# A nanobody against 4-carboxymuconolactone decarboxylase, substitution by substitution

The surface covered by this nanobody was a largely helical patch of 4-carboxymuconolactone decarboxylase from Nocardioidaceae, where several arginines and a glutamate lay among alanines and leucines.

Target sequence: MSVLSDLESSDDPTVRQGLATRRAVLGEAYVRRTLEREAGPGDEQQHLLTGQVWGTLWNREALDRRSRSLVTIALLVAGGHGDELEAHVLGGLRNGLTAEEITEVAIHCGAYCGAPVGLAGMRRVKAALARAATTA

Starting nanobody: EVKLVESGGGLVQPGGSLRLSCAASGSSSPFKEMGWYRQTPGKQRDLVADIAINGFANYGDSVKGRFTISRDNTKNTVYLQMNSLKPEDTAVYYCYGVLDGIGTYWGQGTQVTVSS

Modelled complex:
């Protein structure tokens, strides 16, 4: 049984709703690549994240999806989480962010978090934007 | 009740073209993502293409350059233009749609057969 199919069939409606939100924000290709794998020990974390992050946090109304993407990209630059940053760059484009807005976030982070952090984030942003341009 | 209905499948020769359509009904809000999977018997379904409400699209590696996904948001309809078809494109093609914060919905599938 795959992690993805376990989430789809979860008896927790917040988890099922969270999976739908995750698909809407990051796209089916990312969700499949990340979760279409055999379930095993430790995958309880995916149920927690899907419910808490995607089913709860991302459905709060004070920020729209576009704004949540901007905040999330900034946090991933600041934290040095390059793989997840690339996923959210592509997700940001899906949710109406422009390449210019996304690169501006990395510039902003360089000013507040230090130039090496911002430059490392910008390299990953540019890598993801390059991939989006070749698939578009 | 949310419902997705595929159409446009059929038999076509190698090198030919087909256009699939999928119309969604029963939803008051637009689908944030729509797309197509395909499945051959006994195998896992493969992502063919997906498209966000703003038109941002992704394609599976085996169909890039040959298939084009598009959508009409006013009709809640997604399309798949399939060109340069190959025998390995033979499958049941399933439409899906995502209602953000609610769920994912699937169509019944339409058969595409590429054979000489």

All structures and outcomes here were predicted by a model, and none was measured. Numbering runs sequentially along each chain rather than by an antibody scheme, and residues belong to the binder unless marked as the target's.

Initially, E33 in the binding loop CDR1 and D50 in CDR2 formed salt bridges with target R94, against which F56 also rested. In CDR3, D100 paired with target R65, and Y96 lay against target E28.

## Candidate 1: Y96R/G103V

Y96R/G103V, both in CDR3, greatly underperformed the starting design in silico. Y96 had contacted target E28, while G103 had grazed target A20. Arginine might seem a natural partner for glutamate, but the model could not place this candidate reliably, leaving its contacts unknown.

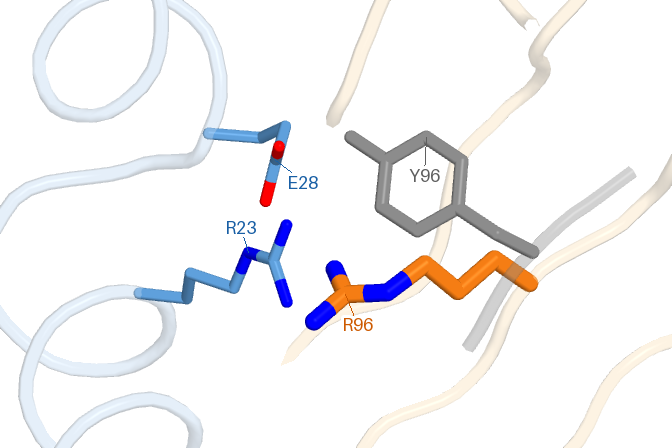
Y96R near target R23 and E28, with the old side chain gray, the new one orange and target residues blue. Here and below, any dashes link polar atoms that lie close in one sampled model; the text goes by what most predictions agree on, which may be fewer bonds.

## Candidate 2: F56Y/Y96R

F56Y/Y96R was much less likely to bind than the start, by the model. It added a hydroxyl to the ring lying against target L93, R94 and A132, and no dependable pose emerged. Suspicion fell on Y96R, shared with the previous candidate, although it was never tested alone.

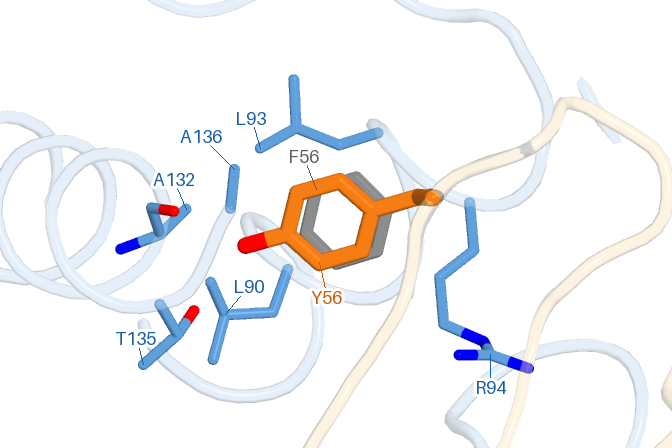
F56Y overlaid on the earlier pose, near target L93, R94 and A132.

## Candidate 3: A57L/D100T

A57L/D100T was computed to be strongly unfavorable against the start. A57 in CDR2 had only brushed target T135, whereas D100 had hydrogen-bonded to target T21 and paired with target R65. Removing that charge was the likelier cause, but the new complex was too uncertain to inspect.

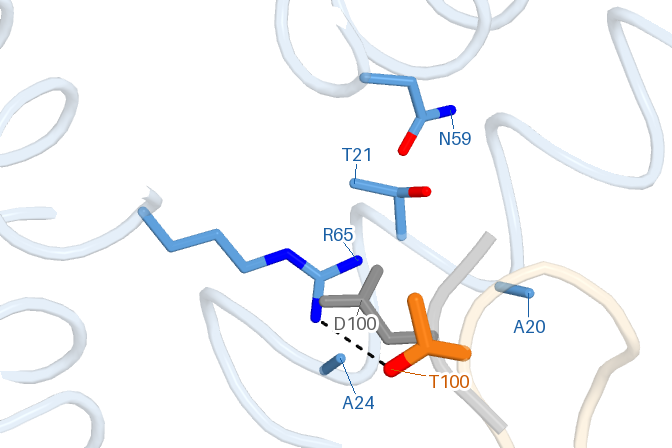
D100T near target T21, A24 and R65.

## Candidate 4: I102V

I102V greatly outperformed the start in silico and became the best design so far. This CDR3 residue had skimmed target Q17 and A20; one carbon smaller, it skimmed only the latter. Elsewhere, K32 gained a hydrogen bond to target N95 and T104 gained one to target E28, while E33 no longer sat close to that glutamate's like charge. The trim may have let the loops settle differently.

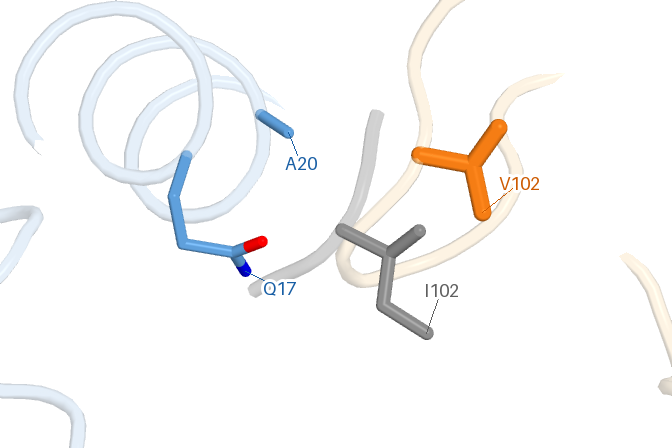
I102V beside target Q17 and A20.

## Candidate 5: G101F/G103R

By the model, G101F/G103R was far less likely to bind than the I102V design. Both CDR3 glycines had lightly touched target A20, and their replacements yielded no trustworthy pose. The loop may need glycine's small size or backbone freedom at one or both positions.

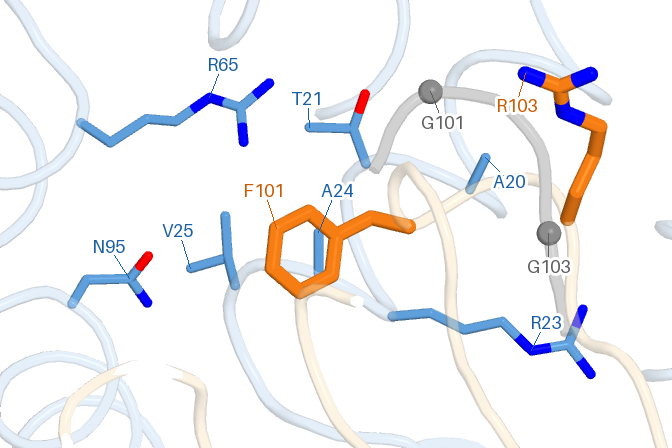
G101F/G103R overlaid on the earlier pose, near target A20, R23 and A24.

## Candidate 6: A52D

A52D in CDR2 underperformed the best design so far in silico. Like alanine, aspartate rested against target R94, but it formed no salt bridge, and D50 lost its own. N54 also lost a hydrogen bond to target L93. The extra acid apparently disturbed this arrangement, outweighing new backbone bonds to target A133 and T135.

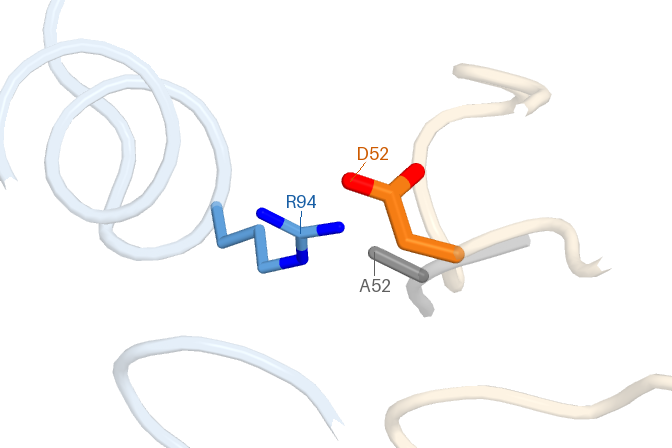
A52D beside target R94.

## Candidate 7: E33T/N54D

The computed effect of E33T/N54D was strongly unfavorable. E33 had paired with target R94, and N54 had hydrogen-bonded to the backbone of target L93 and R94. Threonine lacks the charge and aspartate lacks the amide's donor hydrogens, so either could explain why no credible pose remained.

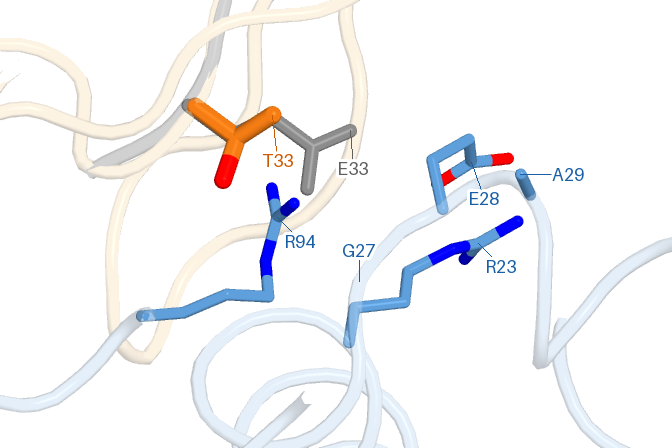
E33T overlaid on the earlier pose, near target G27, E28 and R94.

## Candidate 8: F56W/Y96L

F56W/Y96L roughly matched the best design so far in silico and was not kept. Tryptophan retained contact with target L93 and A132, exchanging target R94 for A133 and T134. Leucine lay against target E28 as tyrosine had, suggesting that position 96 did not require a ring.

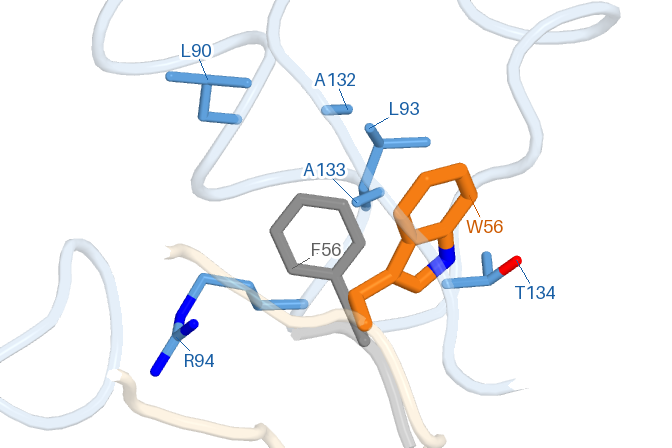
F56W among target L93, R94, A132, A133 and T134.

## Candidate 9: D50Q

D50Q alone made the nanobody much less likely to bind, by the model. The salt bridge to target R94 gave way to glancing contact, and K32's hydrogen bond to target N95 disappeared, as did contacts with target T135. Glutamine is polar but neutral, so the charge probably mattered here.

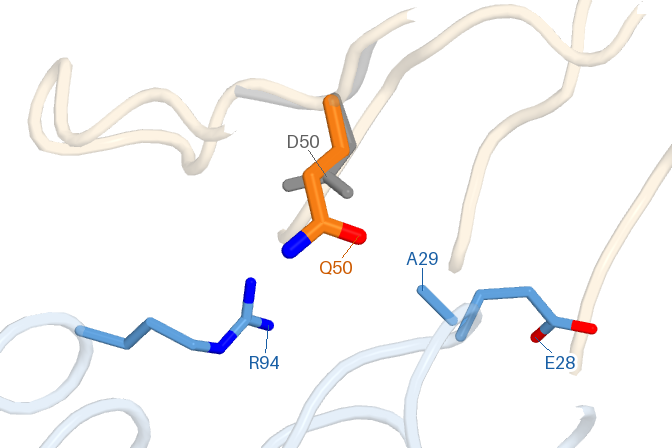
D50Q near target E28, A29 and R94.

## Candidate 10: F56L

F56L was computed to be unfavorable. Phenylalanine had nestled against target L93, R94 and A132, whereas leucine scarcely reached the first two. The hydrogen bonds gained with I102V also vanished. Hydrophobicity alone seemed insufficient without a broad aromatic face.

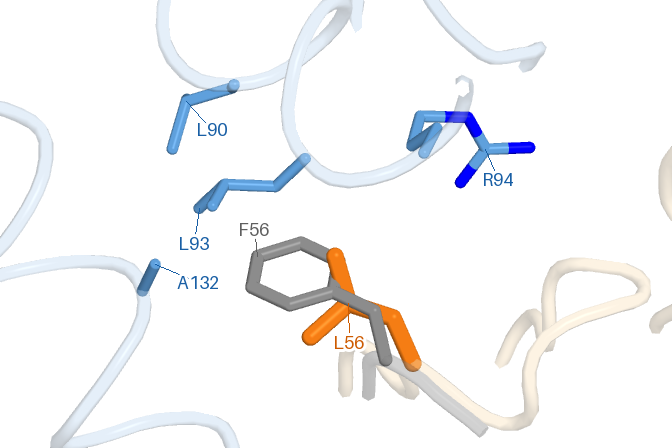
F56L near target L90, L93, R94 and A132.

## Candidate 11: N58K

With N58K in CDR2, the nanobody underperformed in silico. Asparagine had grazed target T135; lysine instead grazed target A29 and L90, and A57 lost its backbone hydrogen bond to target T135. A positive charge may have been poorly suited to those nonpolar neighbors.

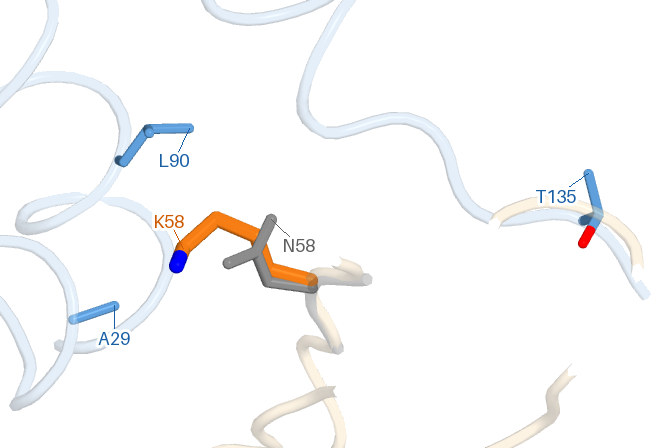
N58K near target A29, L90 and T135.

## Candidate 12: A57I/Y96N

A57I/Y96N was more likely to bind than the I102V design, by the model, and both substitutions were carried forward. I57 only brushed target T135, losing alanine's backbone hydrogen bond, while N96 stayed against target E28. Framework Y37 gained contact with target E28 and A29, including a hydrogen bond to the latter's backbone. A smaller residue 96 may have made room, but neither substitution was isolated.

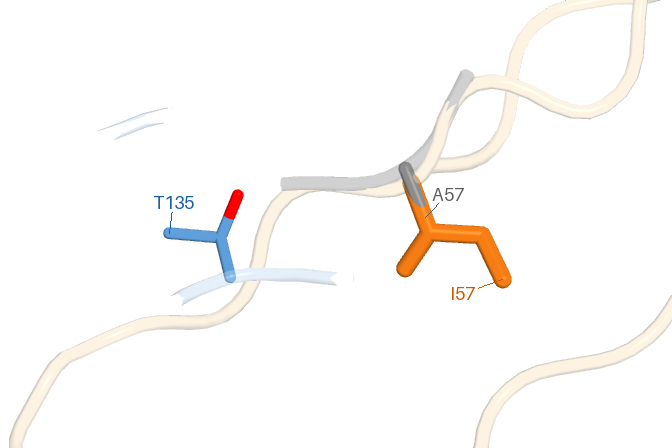
A57I beside target T135.

## Candidate 13: F56W/T104I

F56W/T104I underperformed the new best design so far by a wide margin in silico. No reliable pose showed the new contacts, but isoleucine cannot reproduce the hydrogen bond from T104's hydroxyl to target E28. Because F56W had been tolerated earlier, albeit in another background, T104I was the stronger suspect.

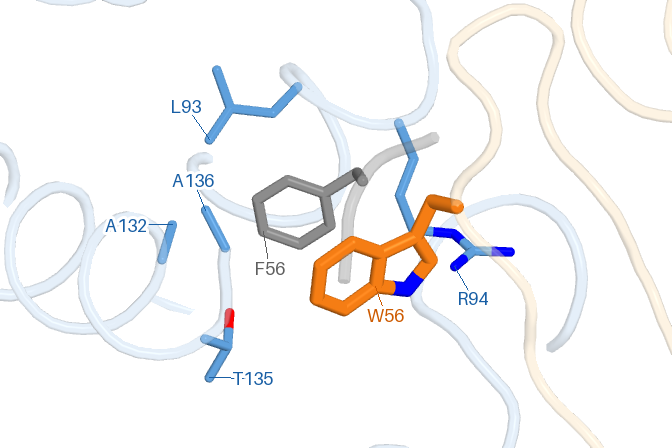
F56W near target L93, R94 and A132.

## Candidate 14: N54D/G101S

The model found N54D/G101S far less likely to bind. N54 had bonded to the backbone of target L93 and R94, and G101's backbone to target Q17; afterward, the nanobody's placement was uncertain. Aspartate cannot normally donate to backbone carbonyls, which would fit both N54D results, though losing glycine could also have contributed.

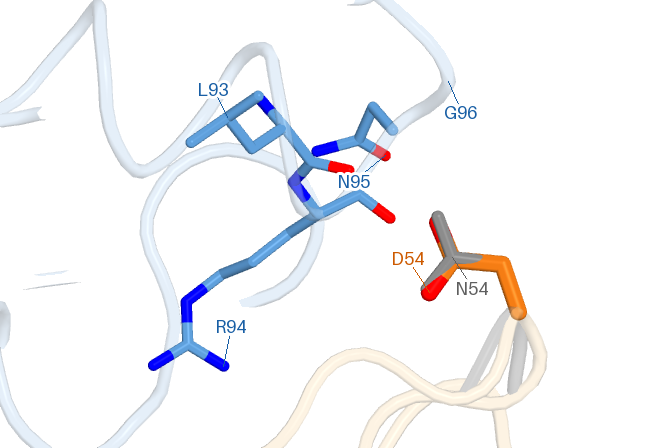
N54D overlaid on the earlier pose, near target L93, R94 and N95.

## Candidate 15: K32F/D100Y

K32F/D100Y was computed to be highly unfavorable. F32 removed a like charge near target R65 but gave up the hydrogen bond to target N95, while Y100 sacrificed the salt bridge to target R65. Both rings settled against target A24 and R65, and T104 lost its hold on target E28. Added packing apparently could not replace these polar interactions.

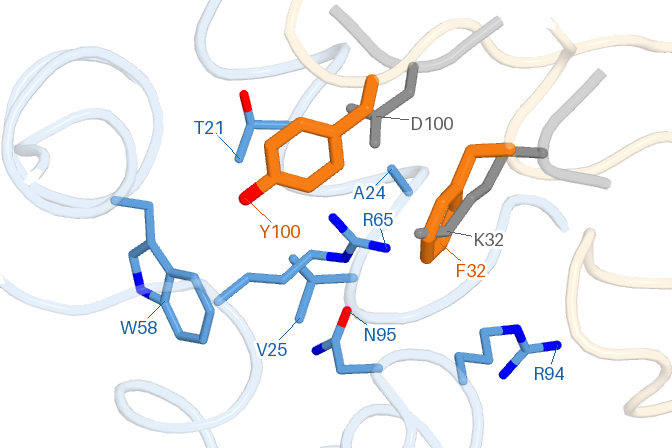
K32F/D100Y near target A24, R65, R94 and N95.

## Candidate 16: S28T/N58L

S28T/N58L outperformed the best design so far in silico, and both substitutions were kept. Binder position 28, in CDR1, had no persistent target contact before or after. N58 had skimmed target R94, whereas L58 lay against target R131, while G55 gained a backbone hydrogen bond with target T135 and I57 met target A133. Leucine can pack along arginine's hydrocarbon stem, which may have helped, but its contribution was not separated from that of S28T.

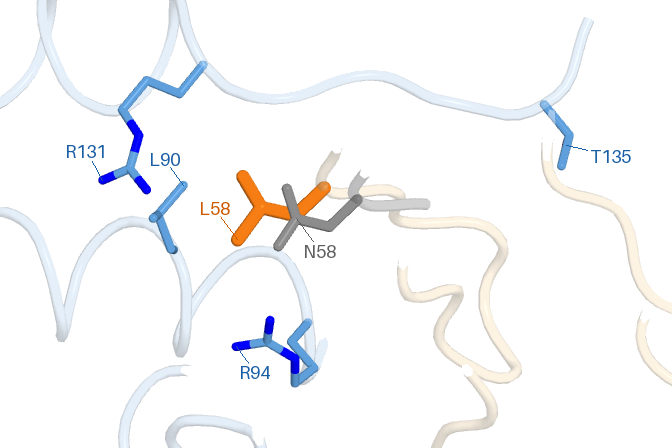
N58L near target L90, R94, R131 and T135.

## Candidate 17: L58I/T104L

Against that updated design, L58I/T104L was much less likely to bind, by the model. I58 lost contact with target R131 and merely grazed target L90 and R94. L104 still lay against target R23 and E28 but lacked threonine's hydrogen bond, and framework Y37 and Q44 lost contacts too. Altered branching, the missing hydroxyl or both could have been responsible.

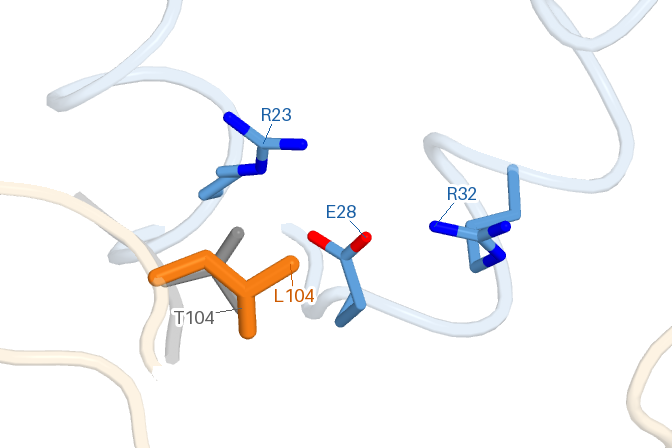
T104L near target R23, E28 and R32.

## The design carrying S28T/A57I/N58L/Y96N/I102V

Candidate 16 was the best overall. It far outperformed the start in silico, and its interface was predicted with confidence.

Final sequence: EVKLVESGGGLVQPGGSLRLSCAASGSTSPFKEMGWYRQTPGKQRDLVADIAINGFILYGDSVKGRFTISRDNTKNTVYLQMNSLKPEDTAVYYCNGVLDGVGTYWGQGTQVTVSS

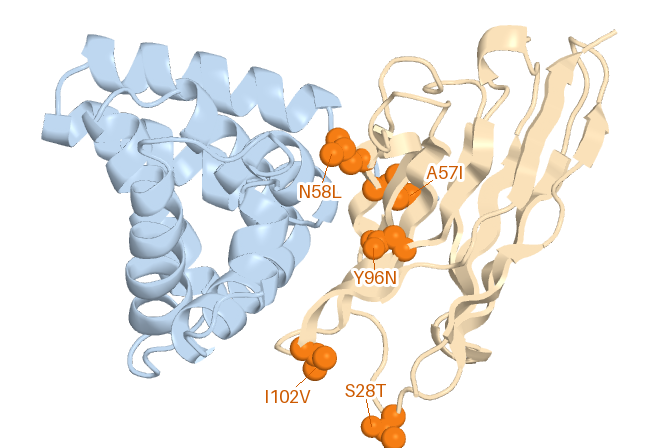
The final complex, with the target pale blue, the binder pale orange and side chains that differ from the start as orange spheres.

## What this target wants from a binder

The predictions favored acids at binder positions 33 and 50 facing target R94, and at 100 facing target R65. They also favored hydrogen-bond donors: K32 for target N95, N54 for the backbone of target L93 and R94, and T104 for target E28. Among these, only D50 was tested by a lone substitution.

For packing, they favored an aromatic ring at 56 and the smaller valine at 102. Paired substitutions supported isoleucine at 57 and leucine at 58 near the target's C-terminal end, and asparagine at 96 against target E28.

The predictions argued against neutralizing D50, adding an acid at 52, or placing leucine at 56 or lysine at 58. Less directly, they disfavored arginine at 96, aspartate at 54, replacing the glycines at 101 and 103, and exchanging the polar side chains at 32, 100 and 104 for hydrophobic bulk.